# Reading Substitutions in a Minibinder Against a BlaI/MecI/CopY Family Regulator

The target is a BlaI/MecI/CopY family transcriptional regulator from Alphaproteobacteria.

Target sequence: MTPLPNPPELILLKALWAHGDMPVRRLHDVCASDLGWSFSSTRKTIDRMADKGFVSVHKGSGPAKVSARVSKTTTLARMARAFFGQVLEVDGPLPATAFSGSRLLSDEELDELEGLLDLRDH

Starting binder: MKLKNLTPKERERYIRDSGKGSAKMFLGKYGYILKDEEDRKEIFKIFDKLVEEVIEEFKEAEQ

Predicted structure:
């Protein structure tokens, strides 16, 4: 089972999808204002993404280079499917309670979902 | 209201409305990353496709 990227990982992947393969330092520099991290933290995150299968790190005689291993379309589709699947699995009399502990839904998303579930009453 | 209490037509409408809400919620969560108009259009397309897949699954399950 392939995990889904978290928000920092998605930031890094979007840079790779938009700009192509690049050295680790350049990837950090492109993303630094969005991440708010040191280079060391970005490097560690990239190594973990490689373990998850999101990127490859190519070490040669020059600086290490990073390539995306997952496509933008497939990744976004997987994230959307997981998201929509949780919205639709609500079954029972207390939907707000069922969503309160979900790691995929924010407080704003719970409020919007509850509004959608109440549309039938009007 | 629960899906089990809905007629087939009401269930389809609920699934379609839920798809629109989910796409908006998804973009609320990830939109600060997925800022491009192209990204937003792709997300709506993906959710539209997911909605049709779920509706088709309910039709097949009723066999």
């Amino acid at each position: 089972m392939t995990p889904l990227p978290n928000p920092p990982e998605l930031i890094l992947l979007k840079a790779l999808w938009a700009h192509g393969d690049m050295p680790v330092r350049r990837l950090h520099d492109v993303c630094a204002s969005d991440l708010g991290w040191s280079f060391s933290s970005t490097r560690k995150t990239i190594d973990r993404m490689a373990d998850k299968g999101f990127v490859s790190v190519h070490k040669g005689s020059g600086p290490a280079k990073v390539s995306a291993r997952v496509s933008k379309t497939t990744t976004l589709a997987r994230m959307a499917r997981a998201f929509f699947g949780q919205v639709l699995e609500v079954d029972g009399p207390l939907p707000a309670t069922a969503f309160s502990g979900s790691r995929l839904l924010s407080d704003e998303e719970l409020d919007e979902l509850e509004g959608l579930l109440d549309l039938r009453d009007h | 209201m629960k899906l089990k209490n809905l007629t087939p037509k009401e269930r389809e409408r609920y699934i379609r409305d839920s798809g629109k809400g989910s796409a908006k919620m998804f973009l609320g969560k990830y939109g600060y990353i997925l800022k491009d108009e192209e990204d937003r259009k792709e997300i709506f397309k993906i959710f539209d496709k997911l909605v049709e897949e779920v509706i088709e699954e309910f039709k097949e399950a009723e066999q």

All structures and effects here were computed from modelled interfaces; none was measured in an experiment.

## 1. L3->R with E53->P

Predicted record for the set L3->R, E53->P: it matches the best design so far, which stays unchanged. L3 sits in the binder's N-terminal loop and only grazes target L88; R3 finds no lasting partner. E53, on helix 2, forms a salt bridge with target R81, and proline cannot. The pose also shifts, and V54 loses its packing on target F84. The contacts alone don't explain why these losses come out even.

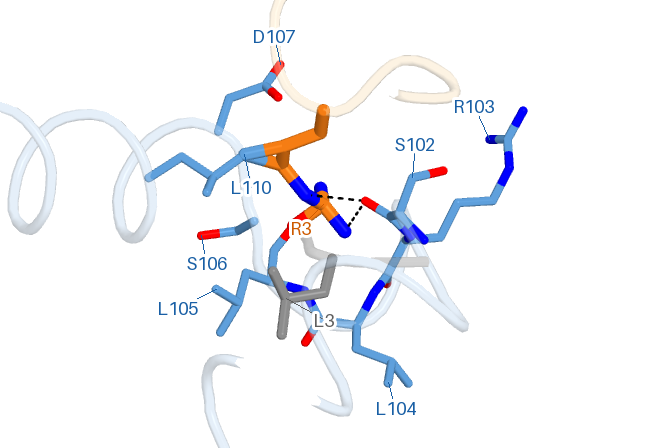
Close-up of L3->R near target residues R103, L104 and L105, with the old side chain gray, the new one orange, the target's residues blue and the old binder laid onto the new pose. Throughout, dashed lines are the polar contacts of just the one model drawn; only those that persist from model to model count as bonds in the text.

## 2. S22->N with M25->E

Seemingly, the S22->N, M25->E variant's predicted affinity for the target is lower than that of the best design so far, so neither substitution is kept. Both positions are on helix 1. S22 packs on target F84, and N22 reaches more of the surface: F83, F84 and V87. M25 packs on F83, and E25 still does. A likely reason for the drop is that a charged glutamate suits a greasy phenylalanine poorly, though the pair was tried together. In the shifted pose, I33 also loses its backbone hydrogen bond to target K14.

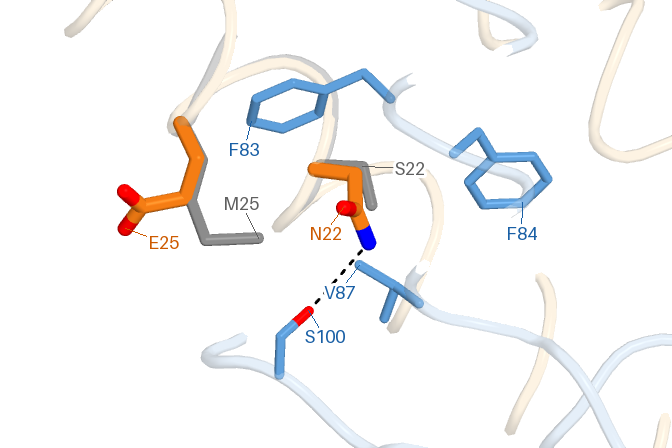
Close-up of S22->N and M25->E near target residues F83, F84 and V87, with the old binder laid onto the new pose.

## 3. I43->R with I46->L

Our model estimates that I43->R with I46->L strongly diminishes binding, and the best design so far stands. Both residues lie on helix 2, where I43 packs on target L76 and I46 on L76 and A77. The model finds no pose for the variant that it can trust, so there are no new contacts to read. The likelier culprit is I43->R, which brings a positive charge to a nonpolar patch; leucine at 46 stays nonpolar. The two are not separated, however.

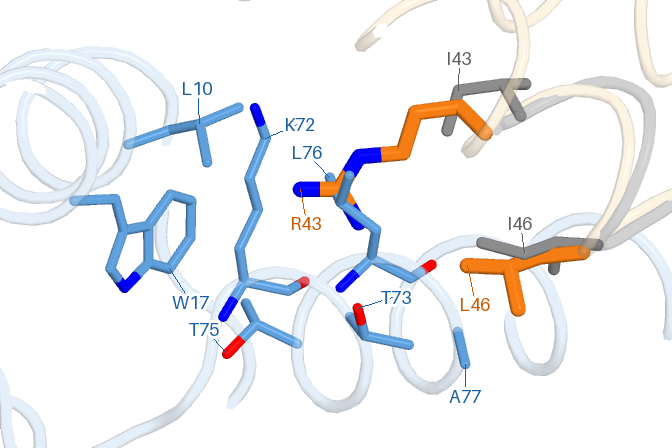
Close-up of I43->R and I46->L near target residues K72, L76 and A77, with the variant laid onto the earlier design's pose.

## 4. L34->Q

The likely effect of L34->Q is that binding gets much weaker, so L34 stays. This residue sits in the loop between the two helices and packs on target L10 and L76. With glutamine there, the modelled complex no longer settles into a dependable pose. Since this is a lone substitution, the predicted loss belongs to it. Presumably a polar amide is a poor replacement for leucine between two target leucines.

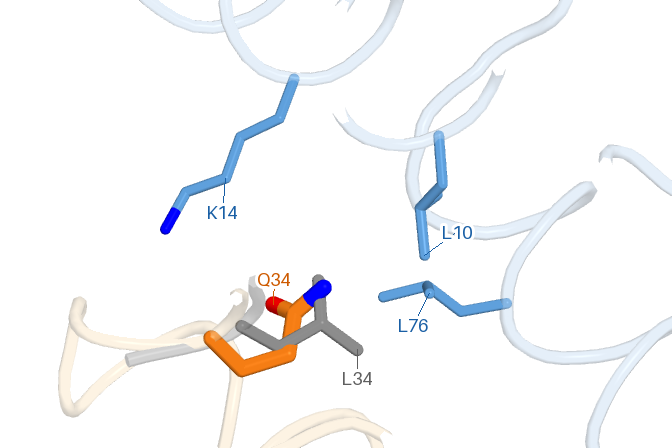
Close-up of L34->Q near target residues L10, K14 and L76, with the variant laid onto the earlier design's pose.

## 5. K2->N, G19->V and I33->V

If we introduce K2->N, G19->V and I33->V, what we should see is much looser predicted binding; none is carried forward. K2, in the N-terminal loop, has no lasting contact before or after. On helix 1, V19 gains packing on target F84. I33, at the end of that helix, packs on P7, L10 and I11; V33 loses P7 but keeps the backbone hydrogen bond to K14. Meanwhile helix 2 loses contacts from I43, F47 and V51. The shorter valine at 33 may fill its site less well, but the set doesn't isolate it.

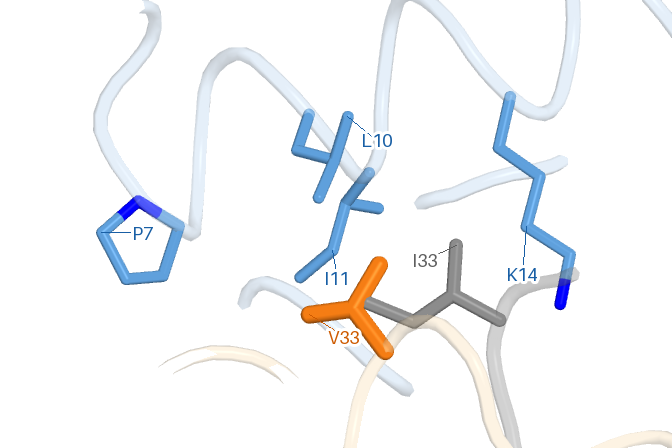
Close-up of I33->V near target residues P7, L10, I11 and K14.

## 6. Y14->F, S22->F and K49->E

The affinity of the Y14->F, S22->F, K49->E variant is estimated to be lower than that of the best design so far, which remains in place. Y14, on helix 1, only brushes target L88, and F14 holds nothing. F22 packs on target F84, just as S22 did. K49, on helix 2, touches nothing in either form. With the pose shifted, I33 loses its backbone hydrogen bond to K14 and V51 its packing on F84. Those losses fit the decline, but can't be pinned on one substitution.

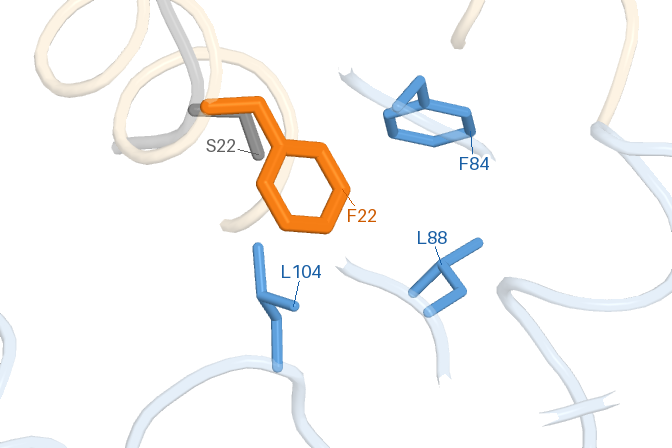
Close-up of S22->F near target residues F84, L88 and L104, with the old binder laid onto the new pose.

## 7. I33->A

Predicted record for I33->A: it falls far below the best design so far, and I33 is retained. Alanine still packs on target L10 and I11, but loses P7 and the backbone hydrogen bond to K14. Y30 picks up P7 and Y32 picks up I11, apparently without making up the difference. This one is a clean test: the small alanine side chain probably leaves too little nonpolar surface at the end of helix 1.

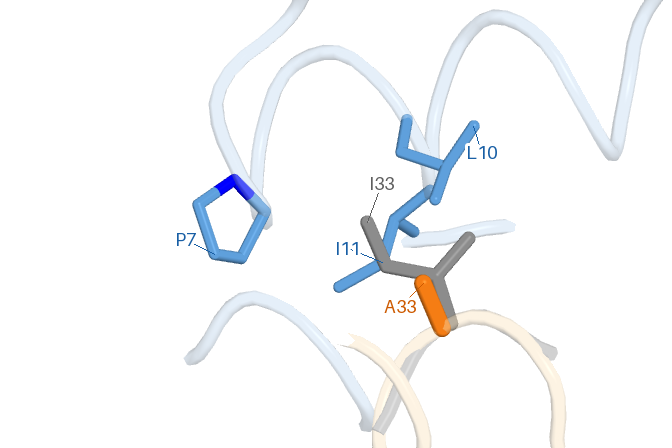
Close-up of I33->A near target residues P7, L10 and I11, with the old binder laid onto the new pose.

## 8. S22->V with M25->L

Seemingly, the S22->V, M25->L variant's predicted affinity for the target falls below that of the best design so far, and both substitutions are dropped. On helix 1, V22 packs on target F83, F84 and V87, where S22 had only F84. L25 packs on F83, as M25 did. On paper the contacts grow, so they don't explain the predicted loss; the pose shift may matter. Nor does this pair show which substitution is at fault.

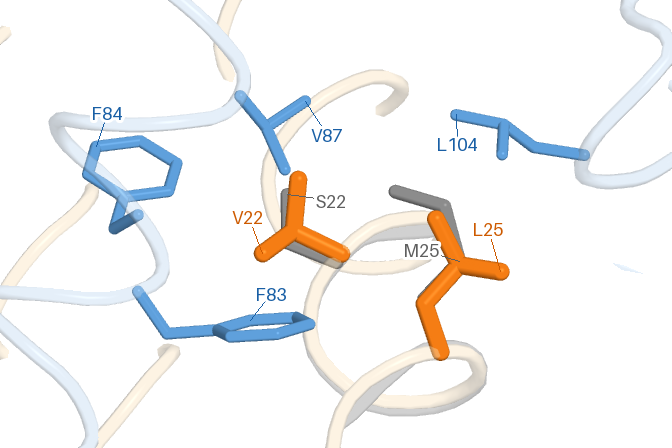
Close-up of S22->V and M25->L near target residues F83, F84, V87 and L104, with the old binder laid onto the new pose.

## 9. K2->S with F26->I

Our model estimates that K2->S with F26->I greatly diminishes binding, so the best design so far is unchanged. Position 2 has no lasting target contact with either residue. F26, in the middle of helix 1's contact face, packs on target M79, A80 and F83; I26 keeps only F83. On helix 2, I43 loses L76 while E42 gains it. The probable reason is that isoleucine is smaller than phenylalanine and lacks its aromatic ring, leaving part of this site uncovered.

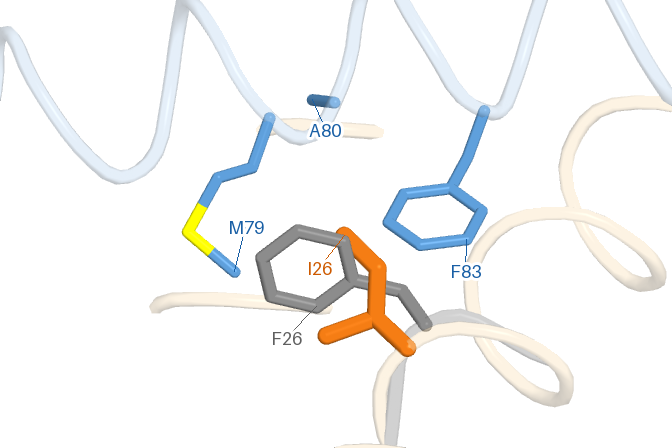
Close-up of F26->I near target residues M79, A80 and F83, with the old binder laid onto the new pose.

## 10. K2->R, D17->S and K35->L

The likely effect of K2->R, D17->S and K35->L is that binding gets much weaker, and none is kept. Positions 2 and 17 make no lasting contact in either version, and loop residue 35 merely grazes target K14 throughout. The visible damage is nearby: D36 and D39 both lose their salt bridges with K14, and E42 loses its hydrogen bond to T73. Losing those polar links plausibly accounts for some of the drop, but it doesn't show which substitution causes it.

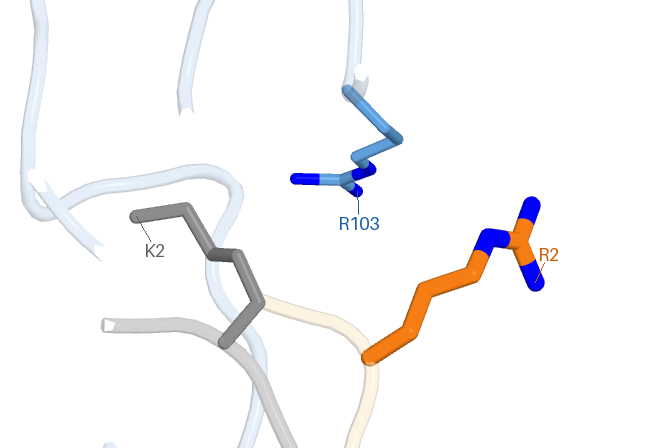
Close-up of K2->R near target residue R103, with the old binder laid onto the new pose.

## 11. K2->L with F26->W

If we introduce K2->L and F26->W, what we should see is much looser predicted binding, so F26 stays. In the best design so far, F26 packs on target M79, A80 and F83, while K2 is free of lasting contacts. The variant yields no pose reliable enough to read. Tryptophan is aromatic too, but bulkier, so it may not fit where phenylalanine does. K2->L came along with it, which leaves some doubt.

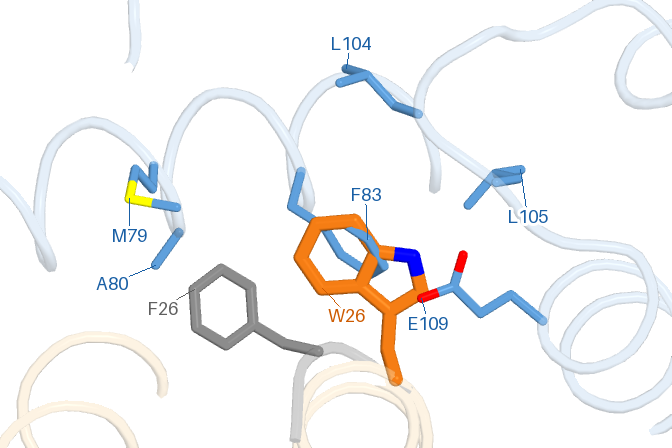
Close-up of F26->W near target residues M79, A80 and F83, with the variant laid onto the earlier design's pose.

## 12. M25->L

The affinity of the M25->L variant is estimated to be higher than that of the best design so far, and L25 is carried forward. On helix 1, M25 packs on target F83; L25 keeps that contact and adds L113 as the pose shifts. A nonpolar side chain among nonpolar neighbors is a sensible match. The result also sheds light on trial 8: with leucine at 25 in both, adding S22->V is what separates a predicted loss from a predicted gain.

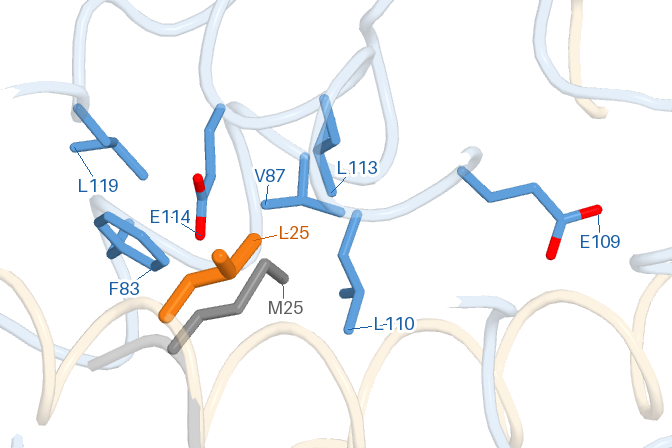
Close-up of M25->L near target residues F83, L110 and L113.

## 13. K20->W with F47->V

Predicted record for the set K20->W, F47->V: it falls far below the best design so far, and both are discarded. Position 20, on helix 1, has no lasting contact with either residue. F47, on helix 2, packs on target A80 and F84, whereas V47 just grazes A80. Valine's smaller side chain probably can't cover the surface phenylalanine does, though K20->W was made at the same time.

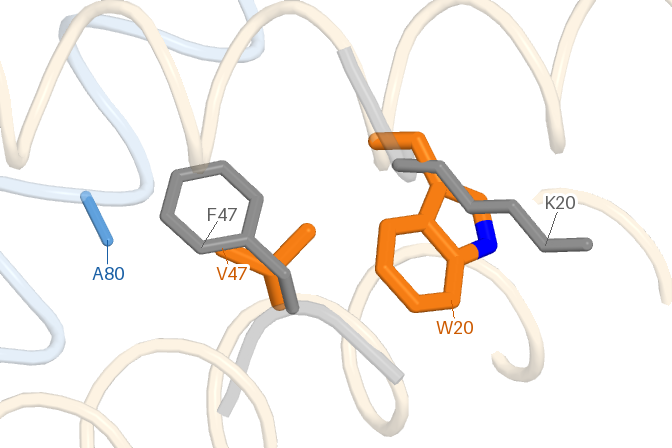
Close-up of K20->W and F47->V near target residue A80, with the old binder laid onto the new pose.

## 14. D17->I with S18->A

Seemingly, the D17->I, S18->A variant's predicted affinity for the target is higher than that of the best design so far, so I17 and A18 join L25. Both are on helix 1. D17 only skims target R103, L104 and L105, while I17 packs on L105, E112 and L113. A18, like S18, makes only light contacts. In the shifted pose, K2 and N5 reach R120, though V54 loses L88. Swapping a charge for a nonpolar side chain beside leucines likely helps, but the pair shares the credit.

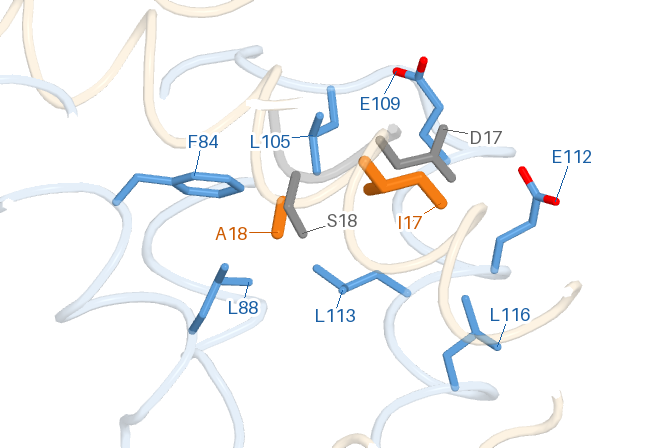
Close-up of D17->I and S18->A near target residues F84, L105, E112 and L113.

## 15. F26->E

Our model estimates that F26->E strongly diminishes binding, and F26 remains. The phenylalanine packs on target M79, A80 and F83; with glutamate, the model offers no pose worth trusting. Here the position is tested alone, so the predicted loss is its own. A negative charge is presumably ill suited to such a nonpolar site.

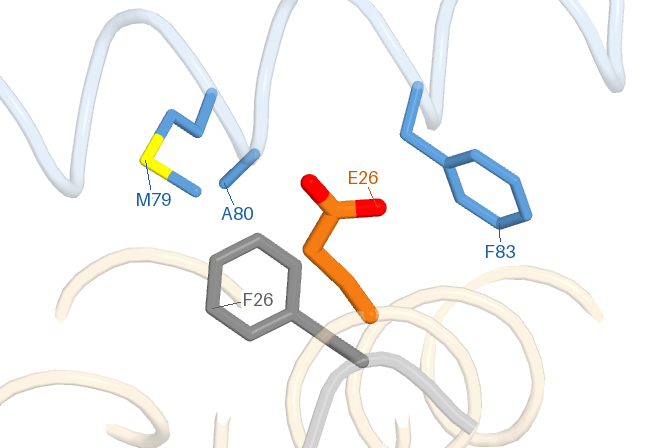
Close-up of F26->E near target residues M79, A80 and F83.

## 16. L6->W with I33->F

The likely effect of L6->W with I33->F is that binding gets much weaker; neither is adopted. In the N-terminal loop, L6 packs on target L119 and R120, while W6 swaps L119 for P93. At the end of helix 1, F33 keeps L10 and I11 but loses P7. K2 and N5 also let go of R120, though M1 gains it. Phenylalanine may be too large at 33, but W6 could share the blame.

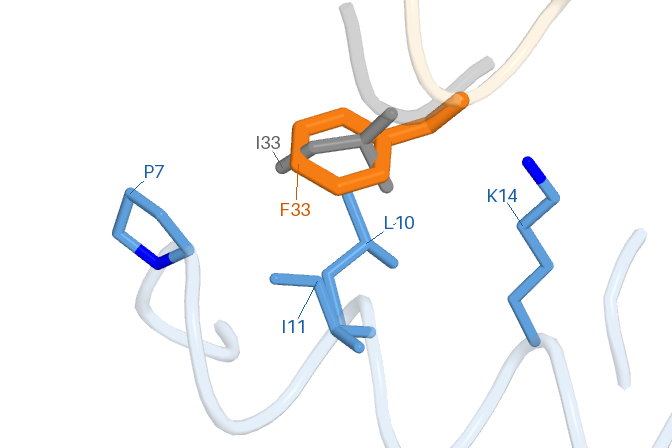
Close-up of I33->F near target residues P7, L10, I11 and K14.

## 17. E10->L with L34->Q

If we introduce E10->L and L34->Q, what we should see is much looser predicted binding, so both originals stay. On helix 1, residue 10 packs on target L116 either way. In the loop, L34 packs on L10, K14 and L76, and Q34 holds none of them. That agrees with trial 4, where L34->Q alone is predicted to be very damaging. The effect of E10->L remains unknown.

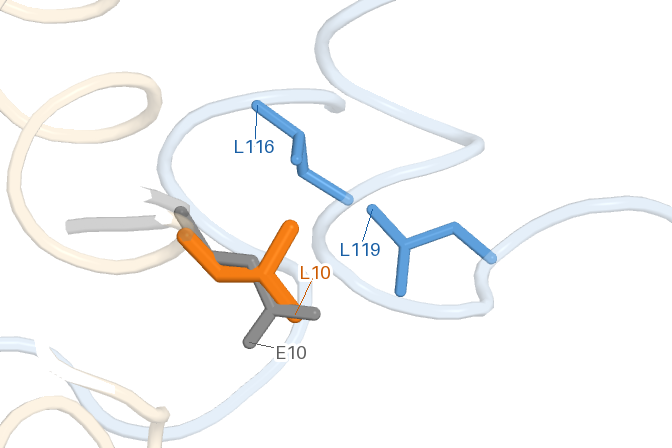
Close-up of E10->L near target residues L116 and L119.

## 18. E42->L, V51->A and E60->K

The affinity of the E42->L, V51->A, E60->K variant is estimated to be higher than that of the best design so far, and all three are carried forward. They lie on helix 2. E42 gives up its hydrogen bond to target T73, and L42 packs on K72 instead. A51 still packs on F84, as V51 did, and position 60 touches nothing before or after. F47 gains F83 and V54 gains L88, while K2, N5 and L6 lose contacts with R120. The contacts point both ways, so no single substitution earns the credit.

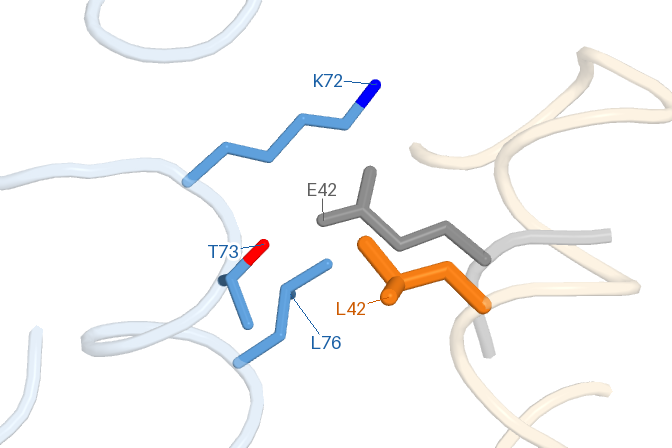
Close-up of E42->L near target residues K72, T73 and L76.

## 19. L25->K, K35->A and L50->E

Predicted record for the set L25->K, K35->A, L50->E: it underperforms the best design so far, and none is kept. On helix 1, L25 packs on target F83, F99 and L104; K25 keeps only F83. In the loop, A35 loses K35's salt bridge with D34. On helix 2, E50 gains a salt bridge with R81 but loses A80. Putting charges at two nonpolar sites probably costs more than the new salt bridge returns, though the three are not separated.

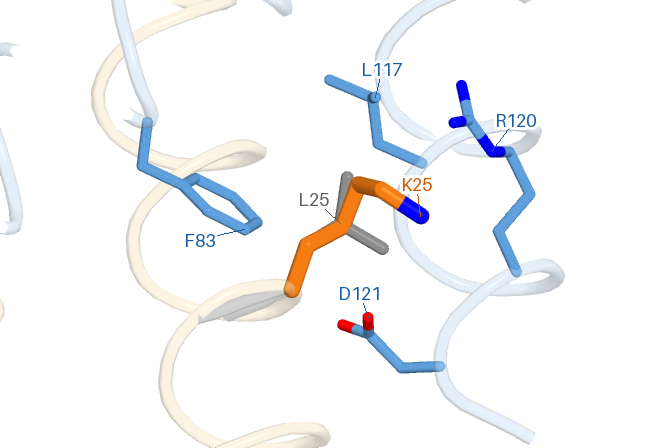
Close-up of L25->K near target residues F83 and L117, with the old binder laid onto the new pose.

## The final design

The best design overall is the one from trial 18, carrying D17->I, S18->A, M25->L, E42->L, V51->A and E60->K. It is predicted to bind far better than the starting binder.

Final binder: MKLKNLTPKERERYIRIAGKGSAKLFLGKYGYILKDEEDRKLIFKIFDKLAEEVIEEFKKAEQ

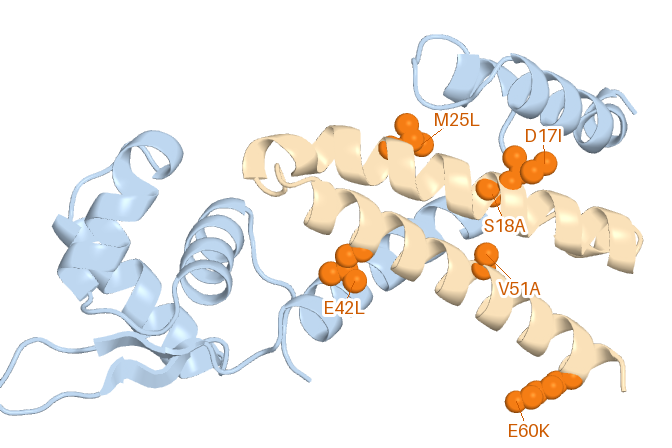
The whole final complex, with the target pale blue, the binder pale orange and the side chains that differ from the start as orange spheres.

## What this target wants from a binder

The predictions favor a nonpolar core with charges around it. On helix 1, keep phenylalanine at 26, facing target M79, A80 and F83: isoleucine, tryptophan and glutamate all come with large predicted losses, and glutamate does so alone. Keep isoleucine at 33, against P7, L10 and I11. Alanine there is predicted to be costly by itself, and valine and phenylalanine appear only in losing sets. Leucine suits 25, near F83, F99 and L104, while glutamate and lysine appear only in losing sets. Serine is the safest choice at 22, since valine, asparagine and phenylalanine bring no predicted gain. Isoleucine at 17 looks favorable, but was tested only alongside alanine at 18.

In the loop, leucine at 34 matters, and glutamine should be avoided. On helix 2, I43, I46, F47 and L50 cover L76, A77, A80 and F84. The sets that put arginine at 43, valine at 47 or glutamate at 50 all lose, so nonpolar side chains of good size are the better bet. Leucine at 42 and alanine at 51 are acceptable together, with their separate effects unknown.

Around this core, K35 pairs with target D34, and D36 and D39 with K14; the sets that break these pairs do worse. E53's salt bridge with R81 seems less critical, because a set that removes it breaks even. Above all, avoid placing a charge or polar group against the target's nonpolar patches, and don't assume that more contacts mean stronger predicted binding.